# Fitting a nanobody to a TipAS domain

The surface this nanobody covers is mostly helical, with a short loop between helices, and it mixes aromatic and other nonpolar side chains with charged ones. It belongs to a TipAS antibiotic-recognition domain-containing protein from the Terrabacteria group.

Target sequence: MAAEMNGIYRELAAIRHTDPRAQGAQTAIRKWFDFLNLHFGNYTPEAFKGLGQMYIEDSRFTKNIDQFGEGLATFMAAAMAEFANQTEE

Starting nanobody: QVKLQESGGGLVQPGESLTLSCAVSVRLSDLGVVGWYRQAPGKQREMVASIFVNGKTVYLDSVKGRFTVSRDNTKNTVKLQMNSLKPEDTAIYYCNALSPFTIVMSSYWGQGTQVTVSS

Co-folded model of the target and the binder:
Amino acid sequence: MAAEMNGIYRELAAIRHTDPRAQGAQTAIRKWFDFLNLHFGNYTPEAFKGLGQMYIEDSRFTKNIDQFGEGLATFMAAAMAEFANQTEE
Amino acid sequence: QVKLQESGGGLVQPGESLTLSCAVSVRLSDLGVVGWYRQAPGKQREMVASIFVNGKTVYLDSVKGRFTVSRDNTKNTVKLQMNSLKPEDTAIYYCNALSPFTIVMSSYWGQGTQVTVSS
Repeated sequence: MAAEMNGIYRELAAIRHTDPRAQGAQTAIRKWFDFLNLHFGNYTPEAFKGLGQMYIEDSRFTKNIDQFGEGLATFMAAAMAEFANQTEE
Repeated sequence: QVKLQESGGGLVQPGESLTLSCAVSVRLSDLGVVGWYRQAPGKQREMVASIFVNGKTVYLDSVKGRFTVSRDNTKNTVKLQMNSLKPEDTAIYYCNALSPFTIVMSSYWGQGTQVTVSS
């Protein structure tokens, strides 16, 4: 679990300077969504968006996530919000 | 090293209420989010309600308006008030906490409490 989680974060970090709304970012953030659903339980789009907002509102999570690359938490928050908006029905 | 213990489950009739409690072994402010999840036999576990450290709450659509998640920081407990219960709400209910104790985040699970809504 931890190794897979770190791999997803490294992949996201590698593209963190791209547009979080673009297809490449959305494909990558889908892996994080699928990981959470597989290991924790089915997340609603609203819950997924809320989790991303916590990454930037809580400095403890920001600092830990940004160890993979400065600005990763902000990129993830934006990509997760866009993902949730696109899956909204 | 975070320990969670659920309580408050039971057998009820449709339309009745239950309150679940999750006792947490650390200050709630040391966590990022505490969530209630449920798993019915033969189904995938699903997020039901979560409360974030900033006080924001999120709910599964099918429980909105019926379930309320709340916290008591002085007692280190998170509660799930379940009103207007339906047979579809029958499941084992788990609490889960996310914490920034590691590089990414750590999650901690309780052992679960059974909620059964008979017809």

Every structure here, and every gain or loss in binding, is a computational estimate rather than a measurement. Numbering is sequential along each chain, not by an antibody scheme. Each mutant is made from, and compared with, the working design, meaning the best nanobody so far.

## The binding loops and the nonpolar face

What does p.Ser29Ala/p.Met105Arg do, given that the nanobody's Ser29 backbone hydrogen-bonds to target Arg60 and its Met105 rests on target Trp32? The mutant is predicted to bind more weakly. Ala29 keeps the backbone bond, while Arg105 lies against target Ala2 instead. A charged side chain probably suits the aromatic patch less well, though neither change is tested alone.

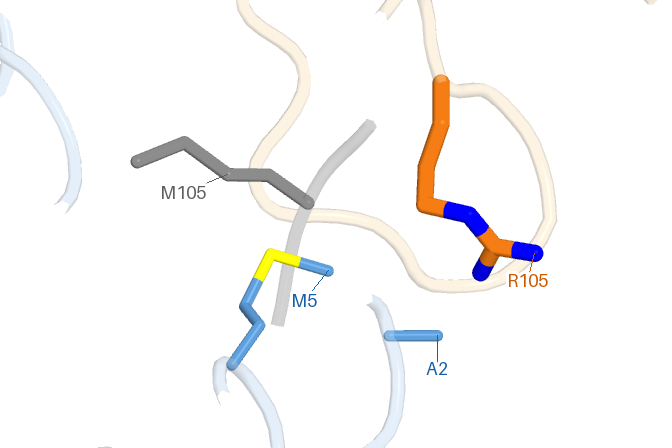
Position 105 in p.Met105Arg near target Ala2 and Met5, with the old binder laid onto the new pose, the old side chain gray, the new one orange and target residues blue. Only one of the repeated predictions is pictured each time, with dashes for its possible hydrogen bonds; only those that persist from model to model count as bonds in the text.

In CDR1, the first binding loop, Asp30 grazes target Arg60, and Gly32 lies near target Met54, Asp58, Arg60 and Phe61. How does p.Asp30Leu/p.Gly32Ile fare? It is predicted to bind much more weakly. No reliable pose emerges, but one possibility is that a branched side chain cannot fit where glycine sat.

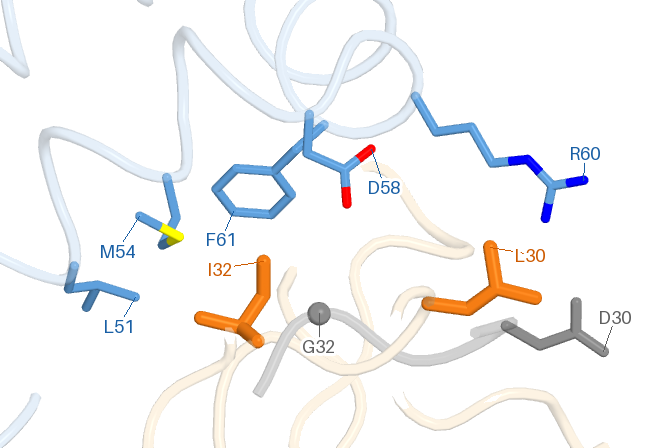
The changes p.Asp30Leu/p.Gly32Ile beside target Leu51, Met54, Asp58, Arg60 and Phe61.

What about p.Tyr59Glu/p.Leu98Arg, where CDR2's Tyr59 brushes target Thr44 and Glu46, and CDR3's Leu98 sits against target Phe40? Predicted binding is far weaker, and the nanobody cannot be placed with confidence. Burying arginine's charge beside a phenylalanine is a plausible cost.

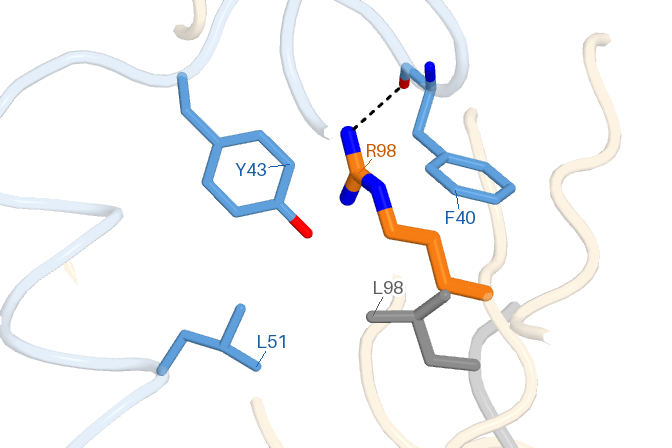
The change p.Leu98Arg with target Phe40, Tyr43 and Leu51.

The nanobody's Phe52 covers target Gly50, Leu51 and Met54, while its Pro100 meets target Arg60 and Phe61 and makes a backbone hydrogen bond to target Asn64. What happens when both are replaced along with Leu98, in p.Phe52Met/p.Leu98Met/p.Pro100Tyr? This mutant is predicted to bind more weakly. Its pose is uncertain, but the result suggests that shape matters here as well as hydrophobicity.

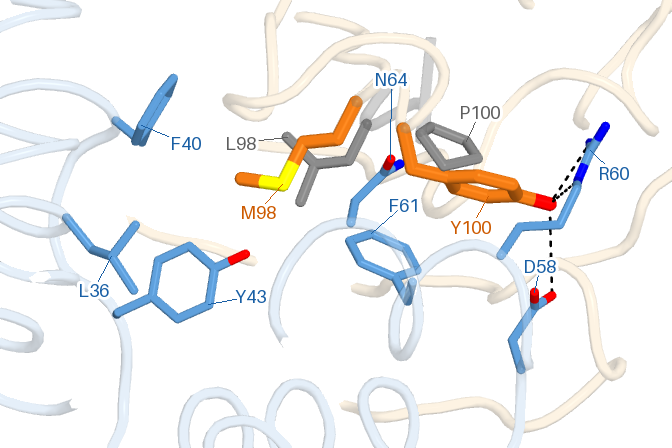
The changes p.Leu98Met/p.Pro100Tyr among target residues including Phe40, Arg60, Phe61 and Asn64.

The nanobody's Leu31 bonds through its backbone to target Arg60, and its Val58 rests on target Glu46 and Ala47. How does p.Leu31Met/p.Val58Thr/p.Pro100Gly, which again replaces the proline, turn out? Weaker binding is predicted. Thr58 keeps valine's partners, but Met31 and Gly100 have no lasting contact, and the nanobody's Thr102 loses its bond to target Asn64. Glycine may loosen a loop that proline held in shape.

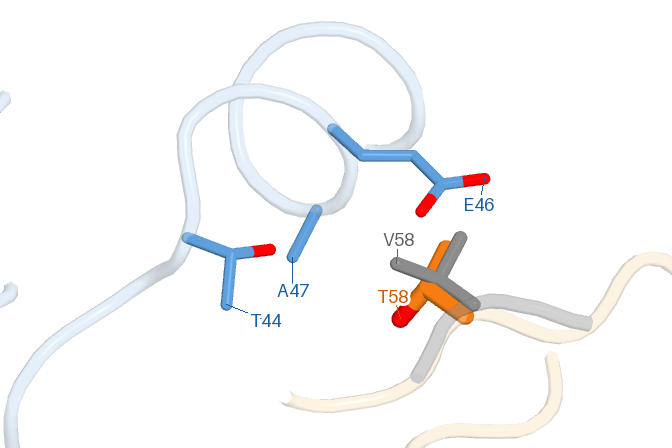
The change p.Val58Thr next to target Thr44, Glu46 and Ala47.

## The flanks of CDR2 and CDR3

What comes of p.Lys56Arg/p.Ser107Ala, when Lys56 only skims target Gly50 and Gln53, and Ser107 lies on target Phe40? The mutant is predicted to bind more tightly and becomes the working design. Arg56 still skims target Gly50 and Ala107 stays on target Phe40, so the contacts do not explain the gain.

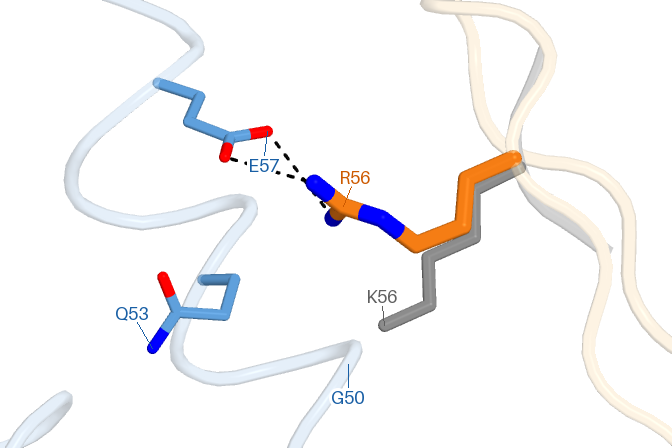
The change p.Lys56Arg facing target Gly50, Gln53 and Glu57.

In this design, Ser99 lightly touches target Phe61, and Met105 nestles against target Trp32, Phe40 and Phe61. What if both are replaced and the previous changes undone, giving p.Arg56Lys/p.Ser99Arg/p.Met105Pro/p.Ala107Ser? The combination is predicted to bind more weakly. Arg99 finds no stable partner, and Pro105 contacts target Met5 instead of the aromatic rings. Losing methionine's reach probably contributes.

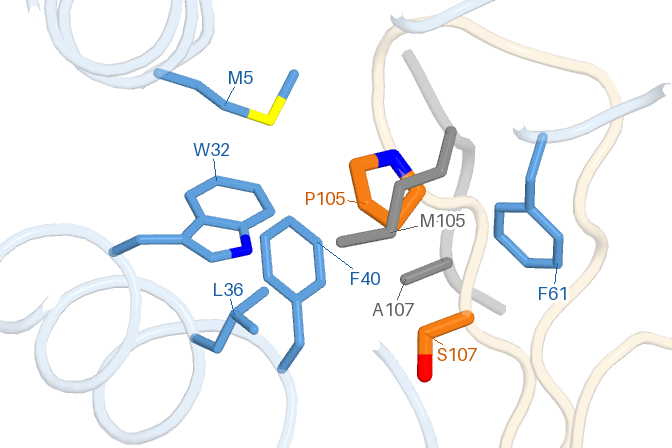
The changes p.Met105Pro/p.Ala107Ser with target Met5, Trp32, Leu36, Phe40 and Phe61, the old binder laid onto the new pose.

How does p.Leu31Ile/p.Ser99Asp compare, with Leu31's backbone bonded to target Arg60 and Ser99 at the edge of target Phe61? Predicted binding weakens. Ile31 loses the bond, Asp99 makes no steady contact, and the nanobody's Val104 comes away from target Tyr9 and Phe68. These wider losses hint at a shift in CDR3.

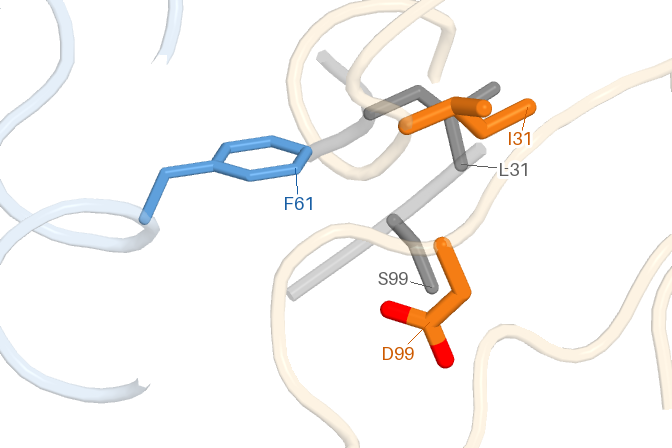
The changes p.Leu31Ile/p.Ser99Asp around target Phe61.

The nanobody's Val58 still sits on target Glu46 and Ala47, its Phe101 has no regular partner, and its Thr102 backbone bonds to target Asn64. What does p.Val58Thr/p.Phe101Tyr/p.Thr102Ser bring? It is predicted to bind more tightly, and all three changes carry forward. Thr58 and Ser102 preserve the old contacts, while Tyr101 lies against target Arg60 and hydrogen-bonds to it. The nanobody's Met47 also settles onto target Tyr43. The new tyrosine hydroxyl may help, but its share cannot be separated.

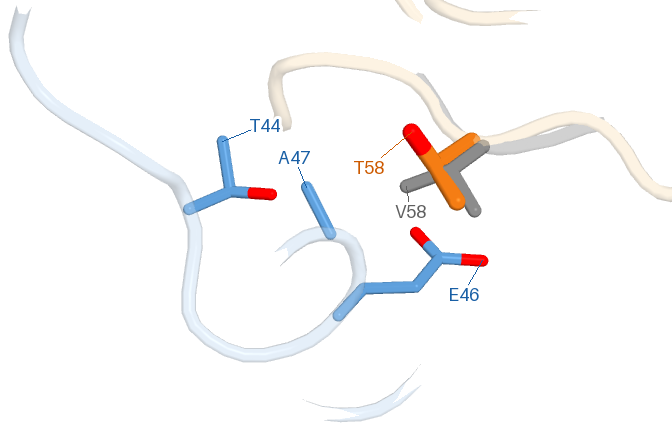
The change p.Val58Thr against target Thr44, Glu46 and Ala47.

The working design's Arg56 now forms a salt bridge with target Glu57, its Ser99 remains near target Phe61, and its Ser102 bonds to target Asn64. Where does p.Arg56Lys/p.Ser99Gly/p.Ser102Gly lead? To much weaker predicted binding, without a dependable pose. The added glycines could leave CDR3 too flexible.

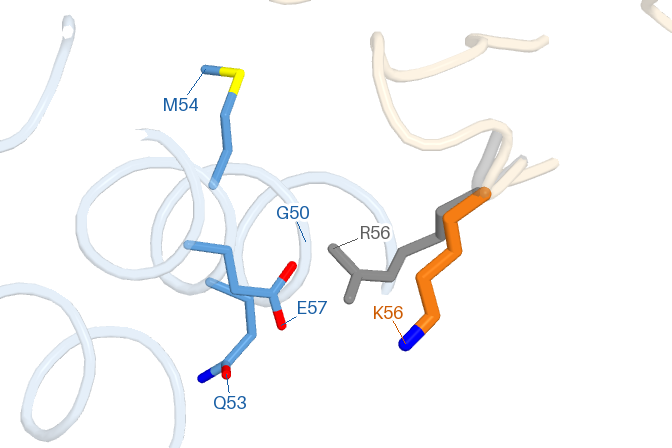
The change p.Arg56Lys near target Gly50, Gln53, Met54 and Glu57, with the mutant laid onto the earlier design's pose.

And p.Ser29Val/p.Arg56Ser/p.Thr58Lys/p.Ser99Asp, which replaces residues touching target Arg60, Glu57, the Glu46–Ala47 pair and Phe61, respectively? It is predicted to bind far more weakly. No pose is convincing enough to show why, although serine cannot supply arginine's salt bridge.

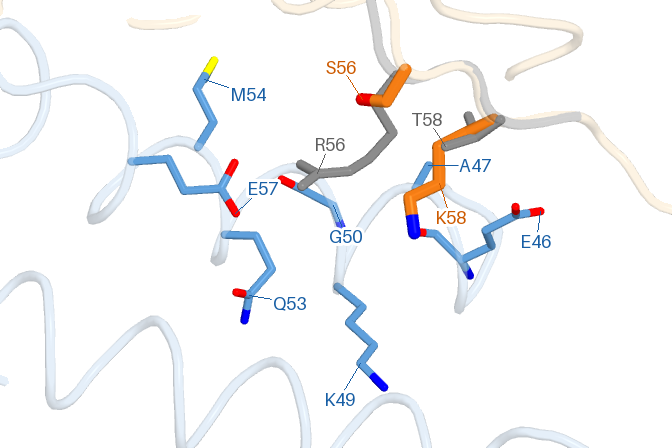
The changes p.Arg56Ser/p.Thr58Lys near target residues including Glu46, Ala47, Gly50 and Glu57, with the mutant laid onto the earlier design's pose.

The nanobody's Ile103 makes only glancing contact with target Asn64 and Phe68. What happens when it changes with three of the positions just described, in p.Arg56Lys/p.Thr58Val/p.Ser99Glu/p.Ile103Asp? The prediction is weaker binding. Lys56 lacks the salt bridge, Val58 keeps threonine's partners, Glu99 has no steady contact and Asp103 grazes target Met5. The nanobody's Met47 also leaves target Tyr43 and Ala47, so several losses may add up.

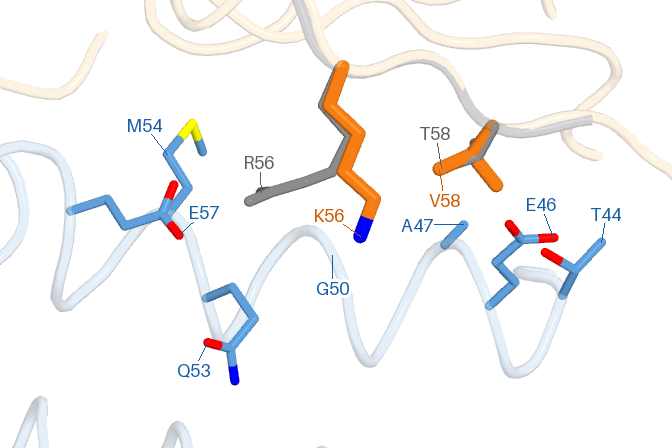
The changes p.Arg56Lys/p.Thr58Val alongside target residues including Glu46, Ala47, Gly50 and Glu57.

With Thr58 on target Glu46 and Ala47, and Ser99 beside target Phe61, what is the effect of p.Thr58Arg/p.Ser99Phe? The mutant is predicted to bind much more weakly and has no trustworthy pose. Arginine near glutamate and one ring near another sound complementary, but either site may lack the room.

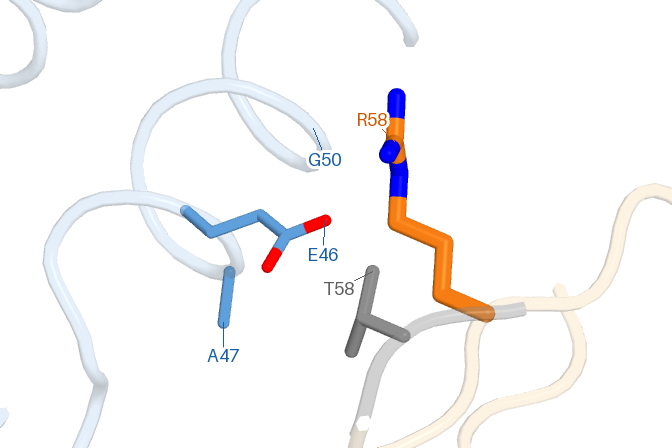
The change p.Thr58Arg by target Glu46, Ala47 and Gly50.

What about p.Thr58Val/p.Ser99Gly/p.Ser102Thr, which alters the same sites and the residue bonded to target Asn64? Here too, predicted binding is far weaker. Val58 and Gly99 keep their neighbors, but Thr102 loses its bond, as does the nanobody's Leu31 with target Arg60. Since earlier working designs accommodate Val58 and Thr102, suspicion falls on losing Ser99, which may support the loop's shape.

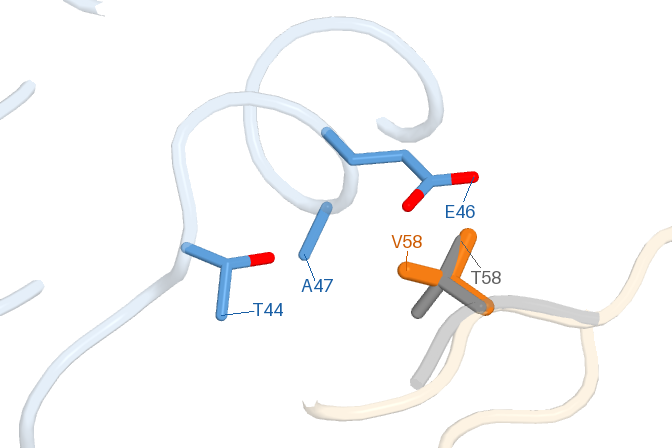
The change p.Thr58Val with target Thr44, Glu46 and Ala47.

## Around target Phe40, Met54 and Phe68

The nanobody's Asn96 rests on target Phe40, its Arg56 pairs with target Glu57, and its Thr58 meets target Glu46 and Ala47. How does p.Arg56Leu/p.Thr58Val/p.Asn96Arg do? It is predicted to bind much more weakly, and its placement is unresolved. Removing a salt bridge and crowding an aromatic ring with a large charged group could both hurt.

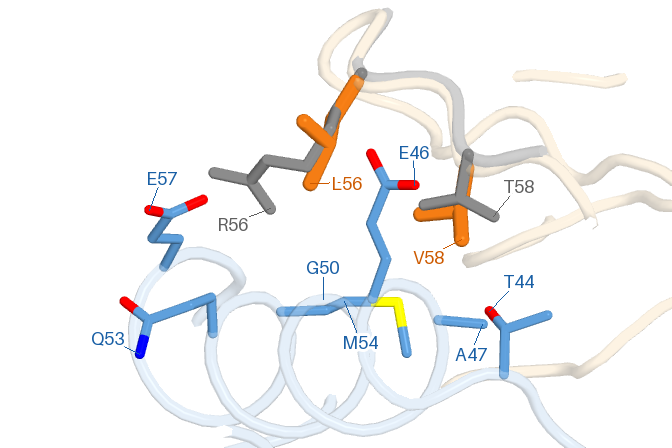
The changes p.Arg56Leu/p.Thr58Val near target residues including Glu46, Ala47, Gly50 and Glu57, with the mutant laid onto the earlier design's pose.

What follows from p.Val33Tyr/p.Phe52His, when both old residues touch target Met54 and Phe52 also spans target Gly50 and Leu51? Binding is predicted to be far weaker. Both new residues still reach Met54, but His52 gives up the other partners, and the nanobody's Leu31 and Tyr101 lose their bonds to target Arg60. Histidine may cover this nonpolar patch poorly, and tyrosine may displace nearby loops.

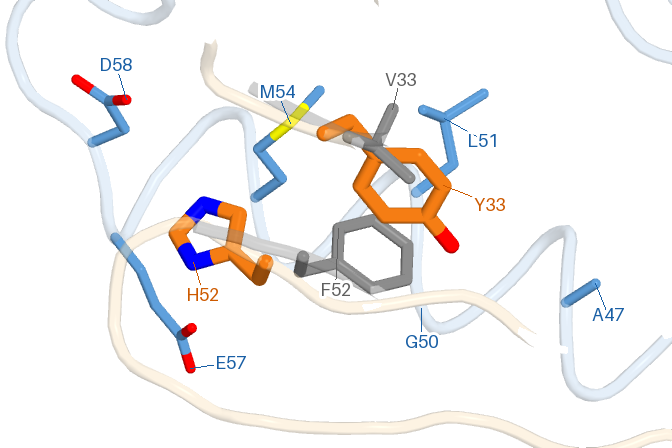
The changes p.Val33Tyr/p.Phe52His over target residues including Gly50, Leu51 and Met54.

On the nanobody, Ser29 bonds to target Arg60, Asn54 bonds to target Glu57, Ile103 brushes target Asn64 and Phe68, and Ala107 lies on target Phe40. What does p.Ser29Asp/p.Asn54Gly/p.Ile103Pro/p.Ala107Ser do? This mutant is predicted to bind more tightly and takes over as the working design.

Asp29 and Ser107 retain the old contacts, Pro103 skims target Asn64 and Gln67, and Gly54 has no steady partner. The nanobody's Arg56 now lies on target Gly50 and bonds to its backbone. On the other hand, its Tyr101 no longer packs against target Arg60, and its Asp61 approaches the similarly charged target Glu46. Glycine might let CDR2 settle and proline might stiffen CDR3, but no change is isolated.

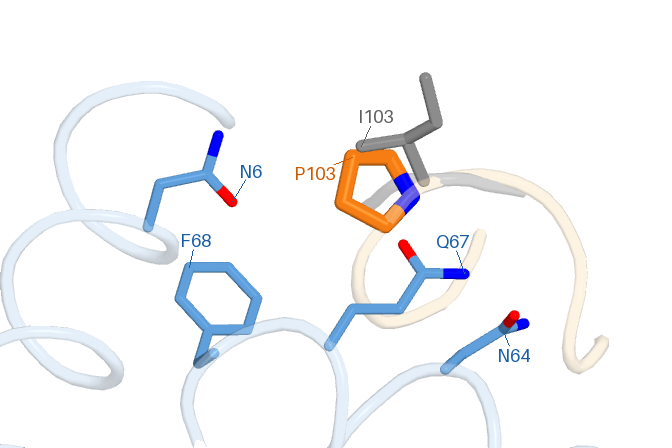
The change p.Ile103Pro near target Asn6, Asn64, Gln67 and Phe68.

The nanobody's Val104 is tucked against target Met5, Tyr9 and Phe68. What if it changes along with the residues facing target Glu57, Ala47 and Phe40, in p.Arg56Lys/p.Thr58Asn/p.Val104Asn/p.Ser107Ala? The result is predicted to bind much more weakly. Lys56 keeps the salt bridge but not arginine's other contacts, Asn58 and Asn104 hardly reach the target, and Ala107 stays on target Phe40. Looser packing in both loops is the likely cause.

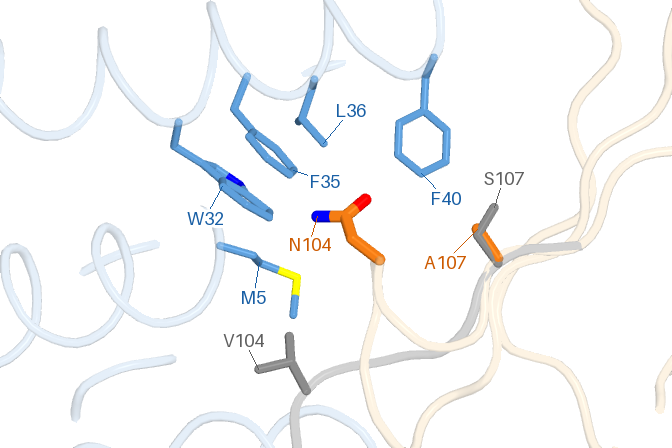
The changes p.Val104Asn/p.Ser107Ala with target Met5, Trp32, Phe35, Leu36 and Phe40, the old binder laid onto the new pose.

## The whole interface

The best design overall carries p.Ser29Asp/p.Asn54Gly/p.Lys56Arg/p.Val58Thr/p.Phe101Tyr/p.Thr102Ser/p.Ile103Pro, with position 107 back at serine. It is predicted to bind much more tightly than the starting nanobody, with moderate confidence in the modelled interface.

Its sequence: QVKLQESGGGLVQPGESLTLSCAVSVRLDDLGVVGWYRQAPGKQREMVASIFVGGRTTYLDSVKGRFTVSRDNTKNTVKLQMNSLKPEDTAIYYCNALSPYSPVMSSYWGQGTQVTVSS

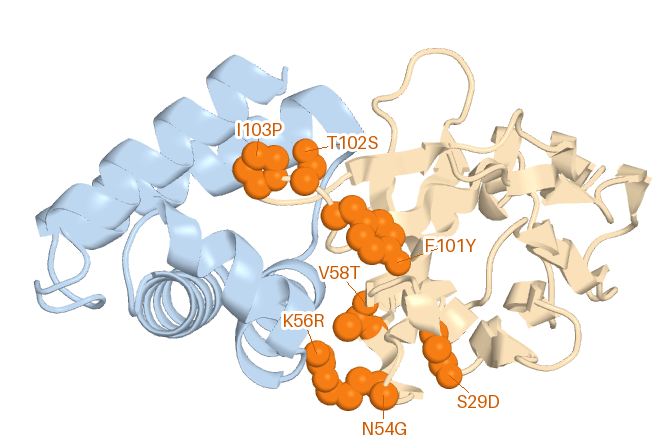
The whole final complex, with the target pale blue, the nanobody pale orange and side chains that differ from the start as orange spheres.

The predictions favor a binder with well-fitted nonpolar side chains: Val33 and Phe52 around target Met54, Leu98 on target Phe40, Pro100 on target Phe61, Val104 by target Tyr9 and Phe68, and Met105 on target Trp32. The nanobody's framework residues Tyr37, Arg45, Met47 and Trp109 hold the target loop running from Phe40 to Tyr43, though they are never varied.

Around that core, the favored nanobody offers polar groups: Arg56 to pair with target Glu57 and reach the backbone at target Gly50, a compact Thr58 against target Glu46 and Ala47, Tyr101 near target Arg60, and backbone hydrogen bonds to target Arg60 and Asn64. It also keeps Ser99, which scarcely meets the target, yet every mutant replacing it is predicted to bind more weakly.

Because the changes always come in groups, advice on any one position remains an inference. With that limit, the predictions favor avoiding charges against the aromatic patch, bulk at nanobody positions 32, 33 and 58, and new glycines in CDR3.